# Reviewing substitutions in a minibinder against pyridoxamine 5'-phosphate oxidase

The target is pyridoxamine 5'-phosphate oxidase from Gammaproteobacteria, possibly a single domain of it. Its site spans helices, strands and loops, and mixes hydrophobic with charged side chains.

Target sequence: MNDNSMRNRLLALLQQRRWAALATADGAGTPMASMVGYVCGANAAVIYLHLSRLAAHTGNLLANGKAALVIGEDDGDTGDPQELARVTLQGRAVAVHRDSDEYRAARDRYLQRLPASERLFDFPDFTLFRLDVDGARFVGGFAQARSFSADELRAK

Starting minibinder, 83 residues: SGFTPEHIRRYAQVARFMQRLEAEAKGIKDPEEVFQLAMRLNRENVQDEAAYRLHERFIKAIRGLEPKEFVRQMRILAAHIMQ

Modelled complex:
Amino acid sequence: MNDNSMRNRLLALLQQRRWAALATADGAGTPMASMVGYVCGANAAVIYLHLSRLAAHTGNLLANGKAALVIGEDDGDTGDPQELARVTLQGRAVAVHRDSDEYRAARDRYLQRLPASERLFDFPDFTLFRLDVDGARFVGGFAQARSFSADELRAK
Amino acid sequence: SGFTPEHIRRYAQVARFMQRLEAEAKGIKDPEEVFQLAMRLNRENVQDEAAYRLHERFIKAIRGLEPKEFVRQMRILAAHIMQ
């Protein structure tokens, strides 16, 4: 499988899913993993998250925006899970300003995929984050793995 | 960390609130009755100041919703708090 095919598989997986493992760390470097909803932005270098200020991962992101996100295929419990497709994104999260055009556009994207969150956007205790992805790694099976830079994720 | 005594206590209180709301809201048809129930359960079960205030604001913001939808909205909020 060539690089364009793996990039397309990475994009398809990100765009088909809406549930991911988020990795954050506190000031001491203690890691936290949690499951979150997400949506892609205009390209795969941008991910949006909408998180409660009472959750530990939100406090971590506000203090230190370094984060990773892992998305994978569902395990059908047939065969070796190491054959399942998955993508790791690594980057930095920043809060999106509530009064910005980006916030309104991101809200619309988010609710297209995760409509149950609609009322949470009217609630100021939630923070919308943009994860700016610095790099990604796609694994599509034992012999299929590629790393992508942010520029490669933005490319058409 | 999500495992400080503060976070553990907060998550337990939010979970207890939701458990009571799910059980006691069964059969309620009046939107105002479920609102008053949720306000009472918040006072009785949620001592964490941040969670109490968030619940209070959210309960007030969804006042008037049909009871099943009201409980669903509270469930969604709780899931985001507890991760």
């Amino acid at each position: 499988m060539n690089d364009n095919s793996m990039r397309n598989r990475l994009l398809a997986l990100l765009q088909q899913r809406r549930w991911a493992a988020l990795a954050t760390a506190d000031g001491a470097g203690t890691p936290m993993a949690s499951m979150v909803g997400y949506v892609c932005g205009a390209n795969a270098a941008v991910i949006y998250l909408h998180l409660s200020r009472l959750a530990a991962h939100t406090g971590n992101l506000l203090a230190n925006g370094k984060a990773a996100l892992v998305i994978g295929e569902d395990d059908g419990d047939t065969g070796d899970p190491q054959e399942l497709a998955r993508v790791t994104l690594q980057g930095r999260a920043v809060a999106v300003h509530r009064d910005s055009d980006e916030y309104r556009a991101a809200r619309d994207r988010y609710l297209q995929r995760l409509p149950a969150s609609e009322r949470l956007f009217d609630f100021p205790d939630f923070t919308l984050f943009r994860l700016d992805v610095d790099g990604a790694r796609f694994v599509g099976g034992f012999a299929q793995a590629r790393s992508f830079s942010a520029d490669e994720l933005r490319a058409k | 960390s999500g495992f400080t005594p503060e976070h553990i206590r907060r998550y337990a209180q939010v979970a207890r609130f939701m458990q009571r709301l799910e059980a006691e809201a069964k059969g309620i048809k009046d939107p105002e009755e479920v609102f008053q129930l949720a306000m009472r359960l918040n006072r009785e079960n949620v001592q964490d100041e941040a969670a109490y205030r968030l619940h209070e604001r959210f309960i007030k913001a969804i006042r008037g919703l049909e009871p099943k939808e009201f409980v669903r909205q509270m469930r969604i909020l709780a899931a985001h708090i507890m991760q």

At the outset, binder helices 3 and 4 lie against target Leu54, Leu120, Phe123 and Phe126, along with the charged Arg119 and Asp125. The binder's N-terminal loop and helix 1 reach target Asp26, Met32, Leu54 and Ala56.

All structures and outcomes here are computed predictions, and no binding has been measured. Each candidate is built from and compared with the baseline, the best design up to that point.

## Gln73Glu

Gln73Glu, in binder helix 4, ranks about level with the starting design and is not kept. Glutamine rests against target Arg119, and glutamate holds that contact while adding a salt bridge. The charges are complementary, but pairing them brings no clear gain.

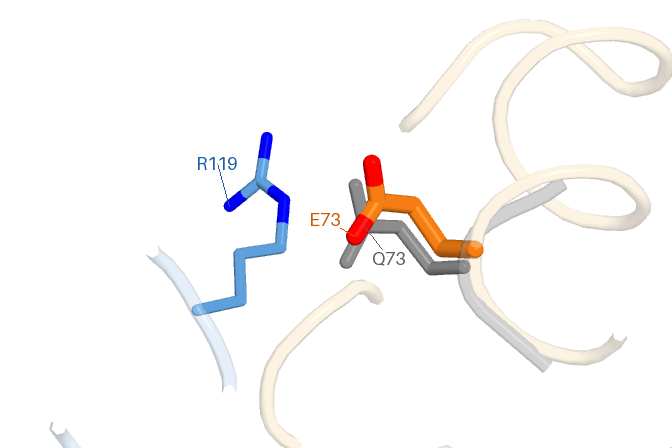
Binder Gln73Glu, with the old side chain in gray, the new one in orange and target Arg119 in blue. These views use one predicted model apiece and draw its polar contacts as dashes; the description keeps to bonds found in a majority of the models.

## Gln83Arg

At the binder's C-terminus, Gln83Arg leaves the ranking essentially unchanged, so the baseline stands. Arginine keeps glutamine's contact with target His57 and exchanges target Ser34 and Ala55 for Val36, apparently an even trade.

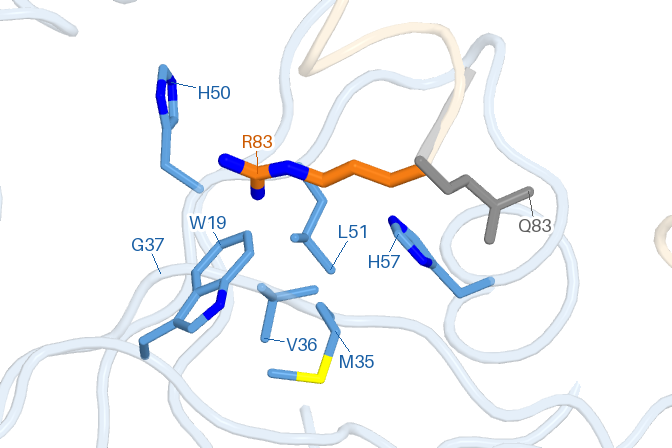
Gln83Arg among target residues including Met35, Val36, His50 and His57.

## Gln73Pro

Gln73Pro ranks far lower and is dropped. Where glutamine lay against target Arg119, the binder now cannot be placed reliably. Proline lacks a backbone amide hydrogen and probably disrupts helix 4.

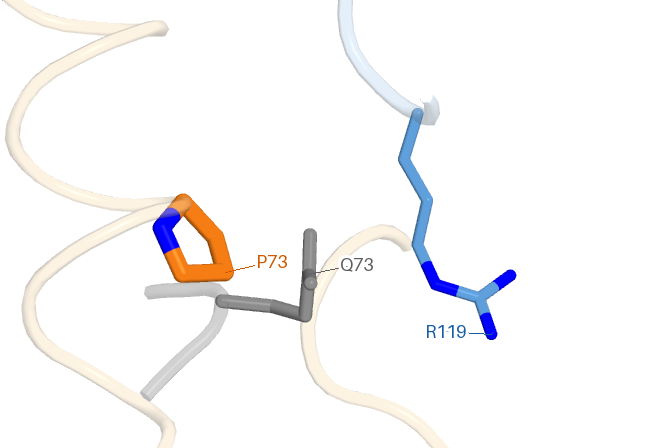
Gln73Pro overlaid on the earlier pose, beside target Arg119.

## Gln73Glu and Ile81Ala

Together, Gln73Glu and Ile81Ala rank higher and become the baseline. Binder Glu73 again pairs with target Arg119, while Ala81, late in helix 4, touches target Leu54 as isoleucine did. Since Gln73Glu alone is neutral, the gain points to Ile81Ala, by itself or in combination. A smaller side chain may fit more easily, though the contacts do not establish this.

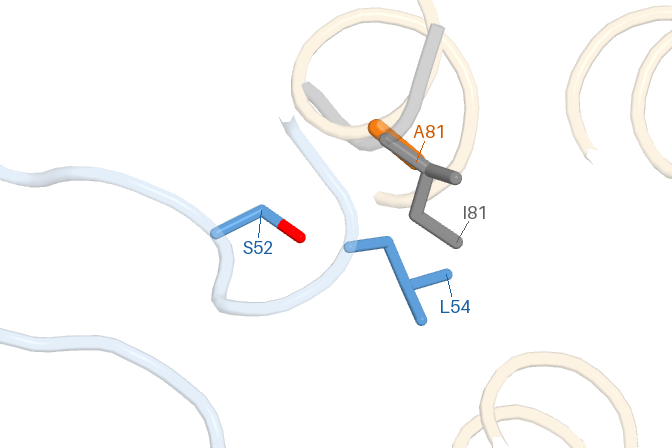
Ile81Ala beside target Ser52 and Leu54.

## Ser1Asp and Glu73Arg

The candidate with Ser1Asp and Glu73Arg ranks lower and is set aside. Binder Ser1 has a backbone hydrogen bond to target Asp26 and touches Thr30, whereas aspartate only grazes Asp26. Binder Arg73 loses the salt bridge to target Arg119 and merely brushes Ala116. Both substitutions bring like charges toward each other, so either could be responsible.

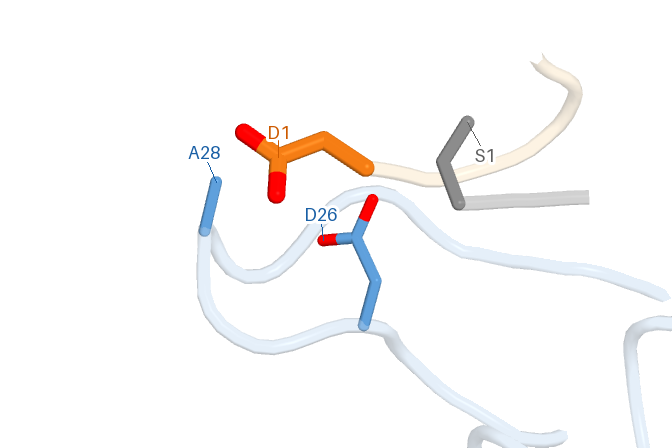
Ser1Asp near target Asp26 and Ala28, with the old binder overlaid on the new pose.

## His7Leu and His80Ser

Combining His7Leu with His80Ser makes little difference to the ranking, and neither is retained. In helix 1, histidine's contact with target Ala56 fades to a light touch on Ala56 and Leu54. In helix 4, serine keeps target Phe126 but no longer reaches Leu120. Binder Ser1 also loses its hydrogen bond, so some thinning of these contacts seems tolerable.

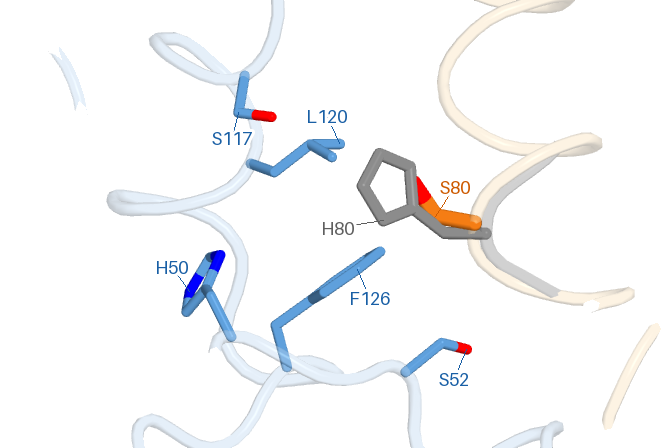
His80Ser with target His50, Ser52, Ser117, Leu120 and Phe126.

## Arg57Leu

Arg57Leu, in helix 3, ranks lower, so arginine stays. Both side chains lie against target Phe123, but leucine cannot form arginine's salt bridge to target Asp125. Losing that charge pair is a likely cause, although binder Leu54 also slips off Phe123.

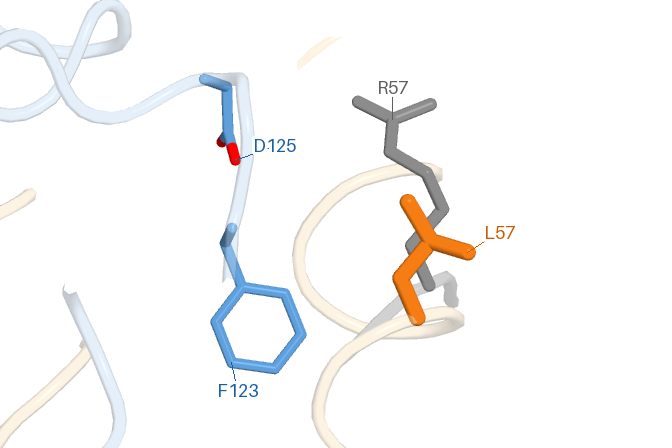
Arg57Leu next to target Phe123 and Asp125.

## Phe58Ile

With Phe58Ile in helix 3, the design ranks lower and the baseline holds. Phenylalanine spans target Leu120 and Phe123, while the smaller isoleucine reaches only Phe123. Other losses include binder Glu73's salt bridge and binder Leu77's contact with target Phe126, suggesting a shift across the hydrophobic patch.

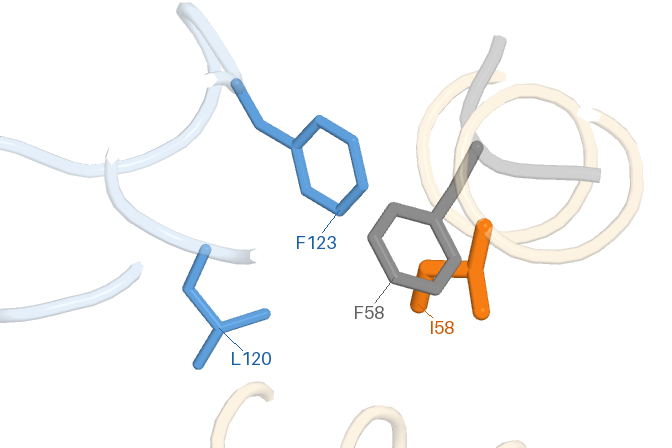
Phe58Ile with target Leu120 and Phe123.

## Arg10Trp and Leu54Trp

The binder substitutions Arg10Trp and Leu54Trp rank far lower as a pair and are discarded. In helix 1, Trp10 still touches target Leu54 but loses arginine's hydrogen bond to its backbone. In helix 3, Trp54 meets the same target residues as leucine: Leu54, Phe123 and Asp125. Binder Ser1's hydrogen bond disappears too. Lost bonds or crowding could explain the fall, and neither substitution can be singled out.

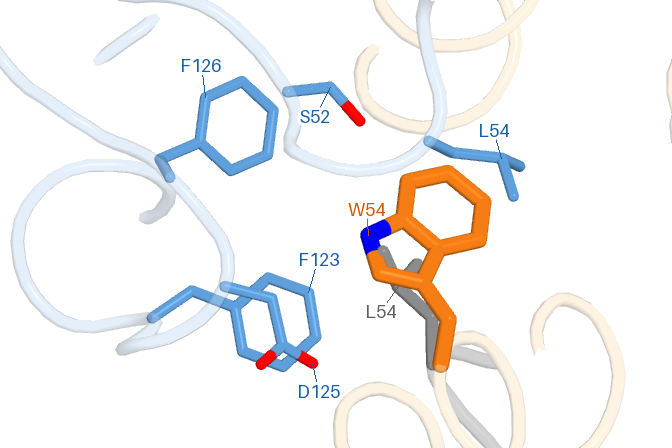
Binder Leu54Trp among target Ser52, Leu54, Phe123, Asp125 and Phe126.

## Phe3Tyr and Leu65Ala

Two loop substitutions, Phe3Tyr and Leu65Ala, rank on a par with the baseline and are not adopted. Tyrosine preserves the contact with target Met32 and adds Ala56, while alanine gives up leucine's contact with target Arg119. Both effects may be small, or they may cancel.

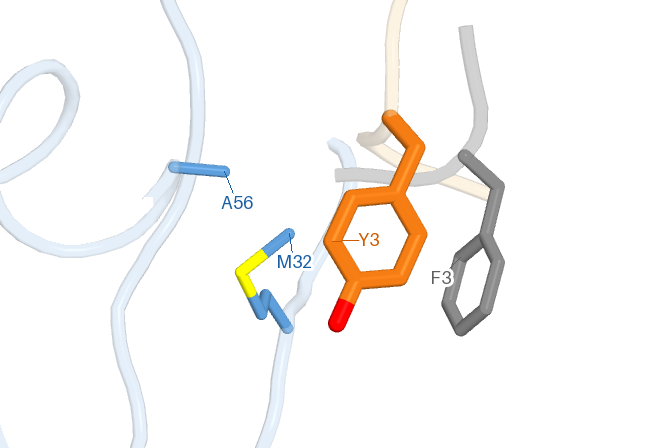
Phe3Tyr beside target Met32 and Ala56.

## Glu69Met

Glu69Met, in helix 4, ranks higher and is carried forward. Glutamate forms a salt bridge with target Arg119, yet methionine has no consistent target partner. Elsewhere, binder Ala81 gains a backbone hydrogen bond to target Ser52, binder Met82 replaces it against target Leu54, and binder Ala61 takes over from binder Leu54 against target Phe123. The benefit may come indirectly from this resettling.

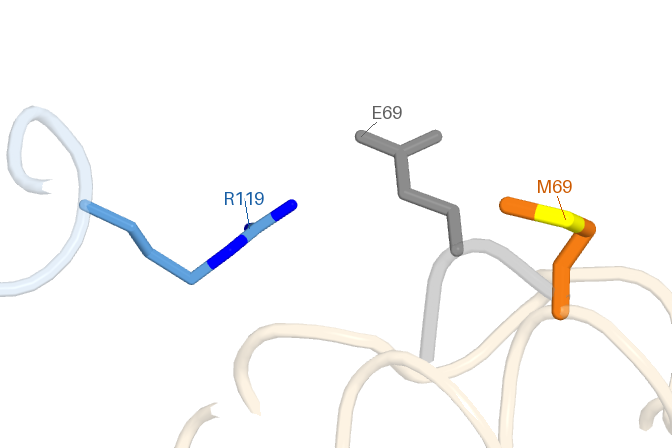
Glu69Met with target Arg119.

## Ala51Arg

Placing Ala51Arg in helix 3 sends the ranking far lower, and alanine remains. Alanine only skims target Leu54, whereas arginine presses against it. The recently gained contacts of binder Ala81 and Met82 vanish, and binder Gln83 switches hydrogen-bond partners. A long, charged side chain at this hydrophobic spot plausibly displaces the binder's C-terminal end.

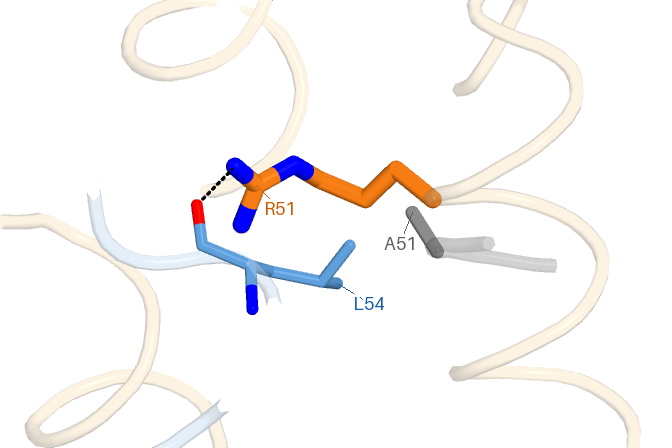
Ala51Arg beside target Leu54.

## His55Phe

His55Phe, also in helix 3, ranks higher and joins the baseline. Histidine has no persistent target contact, and phenylalanine just reaches target Leu54, while binder Ala50 gains a contact with target Arg53. These modest changes explain little, though the more hydrophobic ring might improve the binder's own packing.

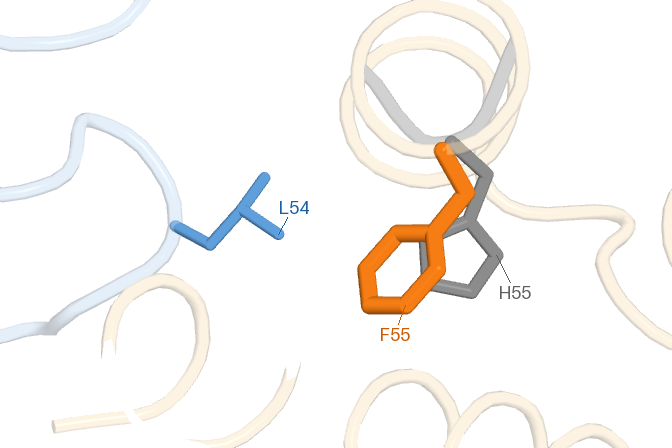
His55Phe near target Leu54.

## Leu77Asp

The Leu77Asp candidate ranks far lower and is rejected. Leucine, in helix 4, lies along target Arg119, but with aspartate no dependable binding arrangement is predicted. Despite the nearby positive charge, burying a carboxylate close to target Leu120 and Phe123 is probably too costly.

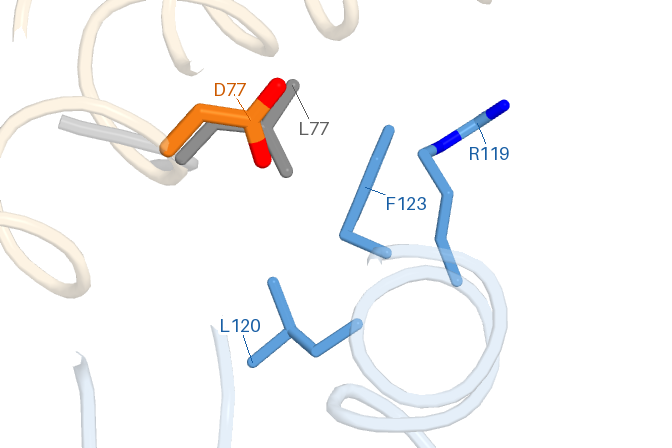
Leu77Asp overlaid on the earlier pose, with target Arg119, Leu120 and Phe123.

## Arg57Lys

Arg57Lys ranks lower and is not taken up. Lysine preserves the salt bridge to target Asp125 but loses arginine's packing against target Phe123 and Pro124. Taken with Arg57Leu, this suggests that the position needs both charge and packing, which arginine's flat guanidinium group can supply together.

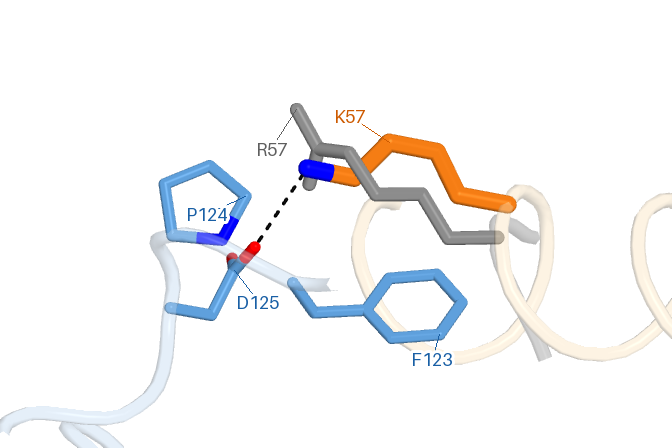
Arg57Lys with target Phe123, Pro124 and Asp125.

## Leu54Asn

Binder Leu54Asn ranks lower, leaving the baseline as it is. Asparagine keeps leucine's contacts with target Leu54, Phe123 and Asp125 and adds a hydrogen bond to Asp125. However, both it and binder Phe58 lose target Phe126. The new bond probably cannot repay the cost of a polar amide in hydrophobic surroundings.

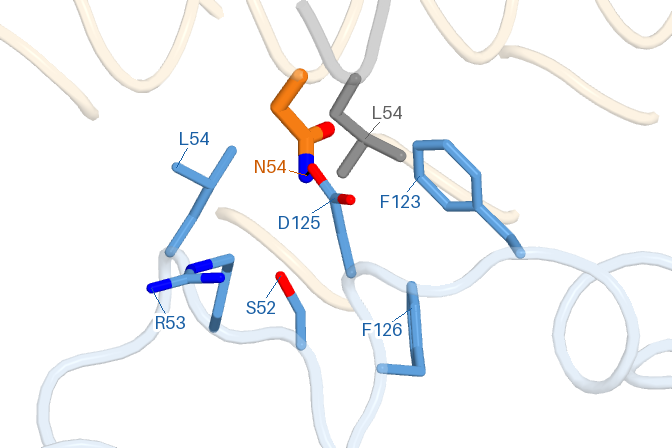
Binder Leu54Asn with target residues including Leu54, Phe123, Asp125 and Phe126.

## Phe58Ile alongside Met69 and Phe55

Repeated on the current baseline, Phe58Ile ranks about the same and is not kept. Phenylalanine now touches target Phe123 and Phe126, and isoleucine again holds only Phe123. This time binder Leu77 picks up target Leu120, which may compensate. The cost of a substitution can depend on the surrounding sequence.

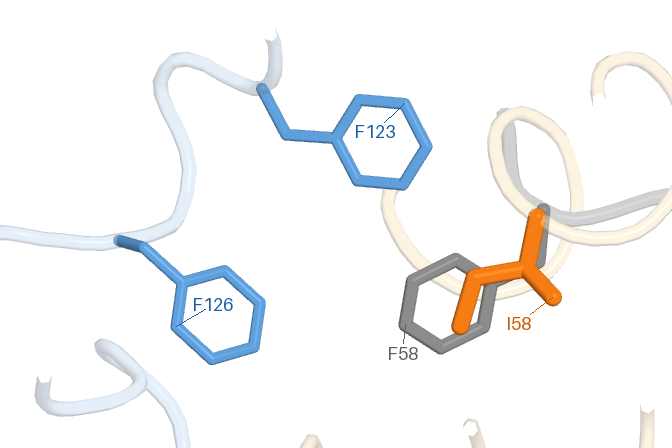
Phe58Ile with target Phe123 and Phe126.

## Gln73Glu, Ile81Ala, Glu69Met and His55Phe combined

The best design carries these four substitutions, ranks far higher than the start and has a confidently predicted interface.

Final sequence: SGFTPEHIRRYAQVARFMQRLEAEAKGIKDPEEVFQLAMRLNRENVQDEAAYRLFERFIKAIRGLEPKMFVREMRILAAHAMQ

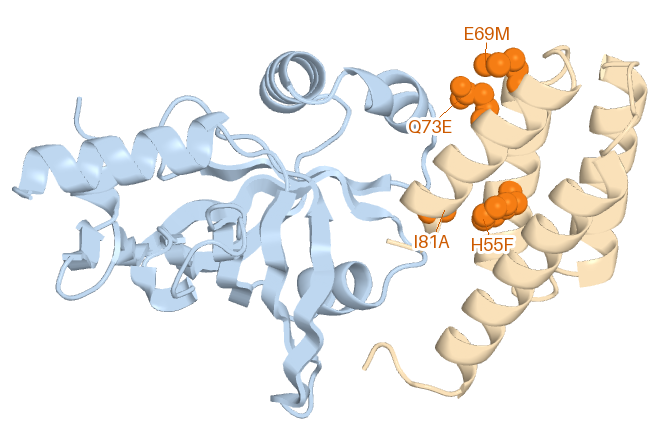
The final complex, with the target in pale blue, the binder in pale orange and the substituted side chains as orange spheres.

The predictions favor a binder that covers target Leu54, Leu120, Phe123 and Phe126 with a largely hydrophobic face of helices 3 and 4. Binder positions 54 and 77 do best with leucine among the residues tried, and phenylalanine is the safer choice at 58. Position 57 favors arginine, which pairs with target Asp125 while lying against Phe123 and Pro124. Alanine suits binder positions 51 and 81.

Around this core, binder Ser1 and Arg10 hydrogen-bond to target Asp26 and Leu54 respectively, though neither is tested alone. Binder Gln83 bonds to target His50, Ser52 and His57. The predictions also prefer hydrophobic residues at binder positions 55 and 69, despite little direct contact. Salt bridges to target Arg119 appear optional, as none persists in the final interface.

The changes to avoid are proline within helix 4, a polar or charged side chain at binder position 54 or 77, and a long charged one at 51. The paired tryptophans at 10 and 54 are also disfavored, as is the combination of like charges facing target Asp26 and Arg119.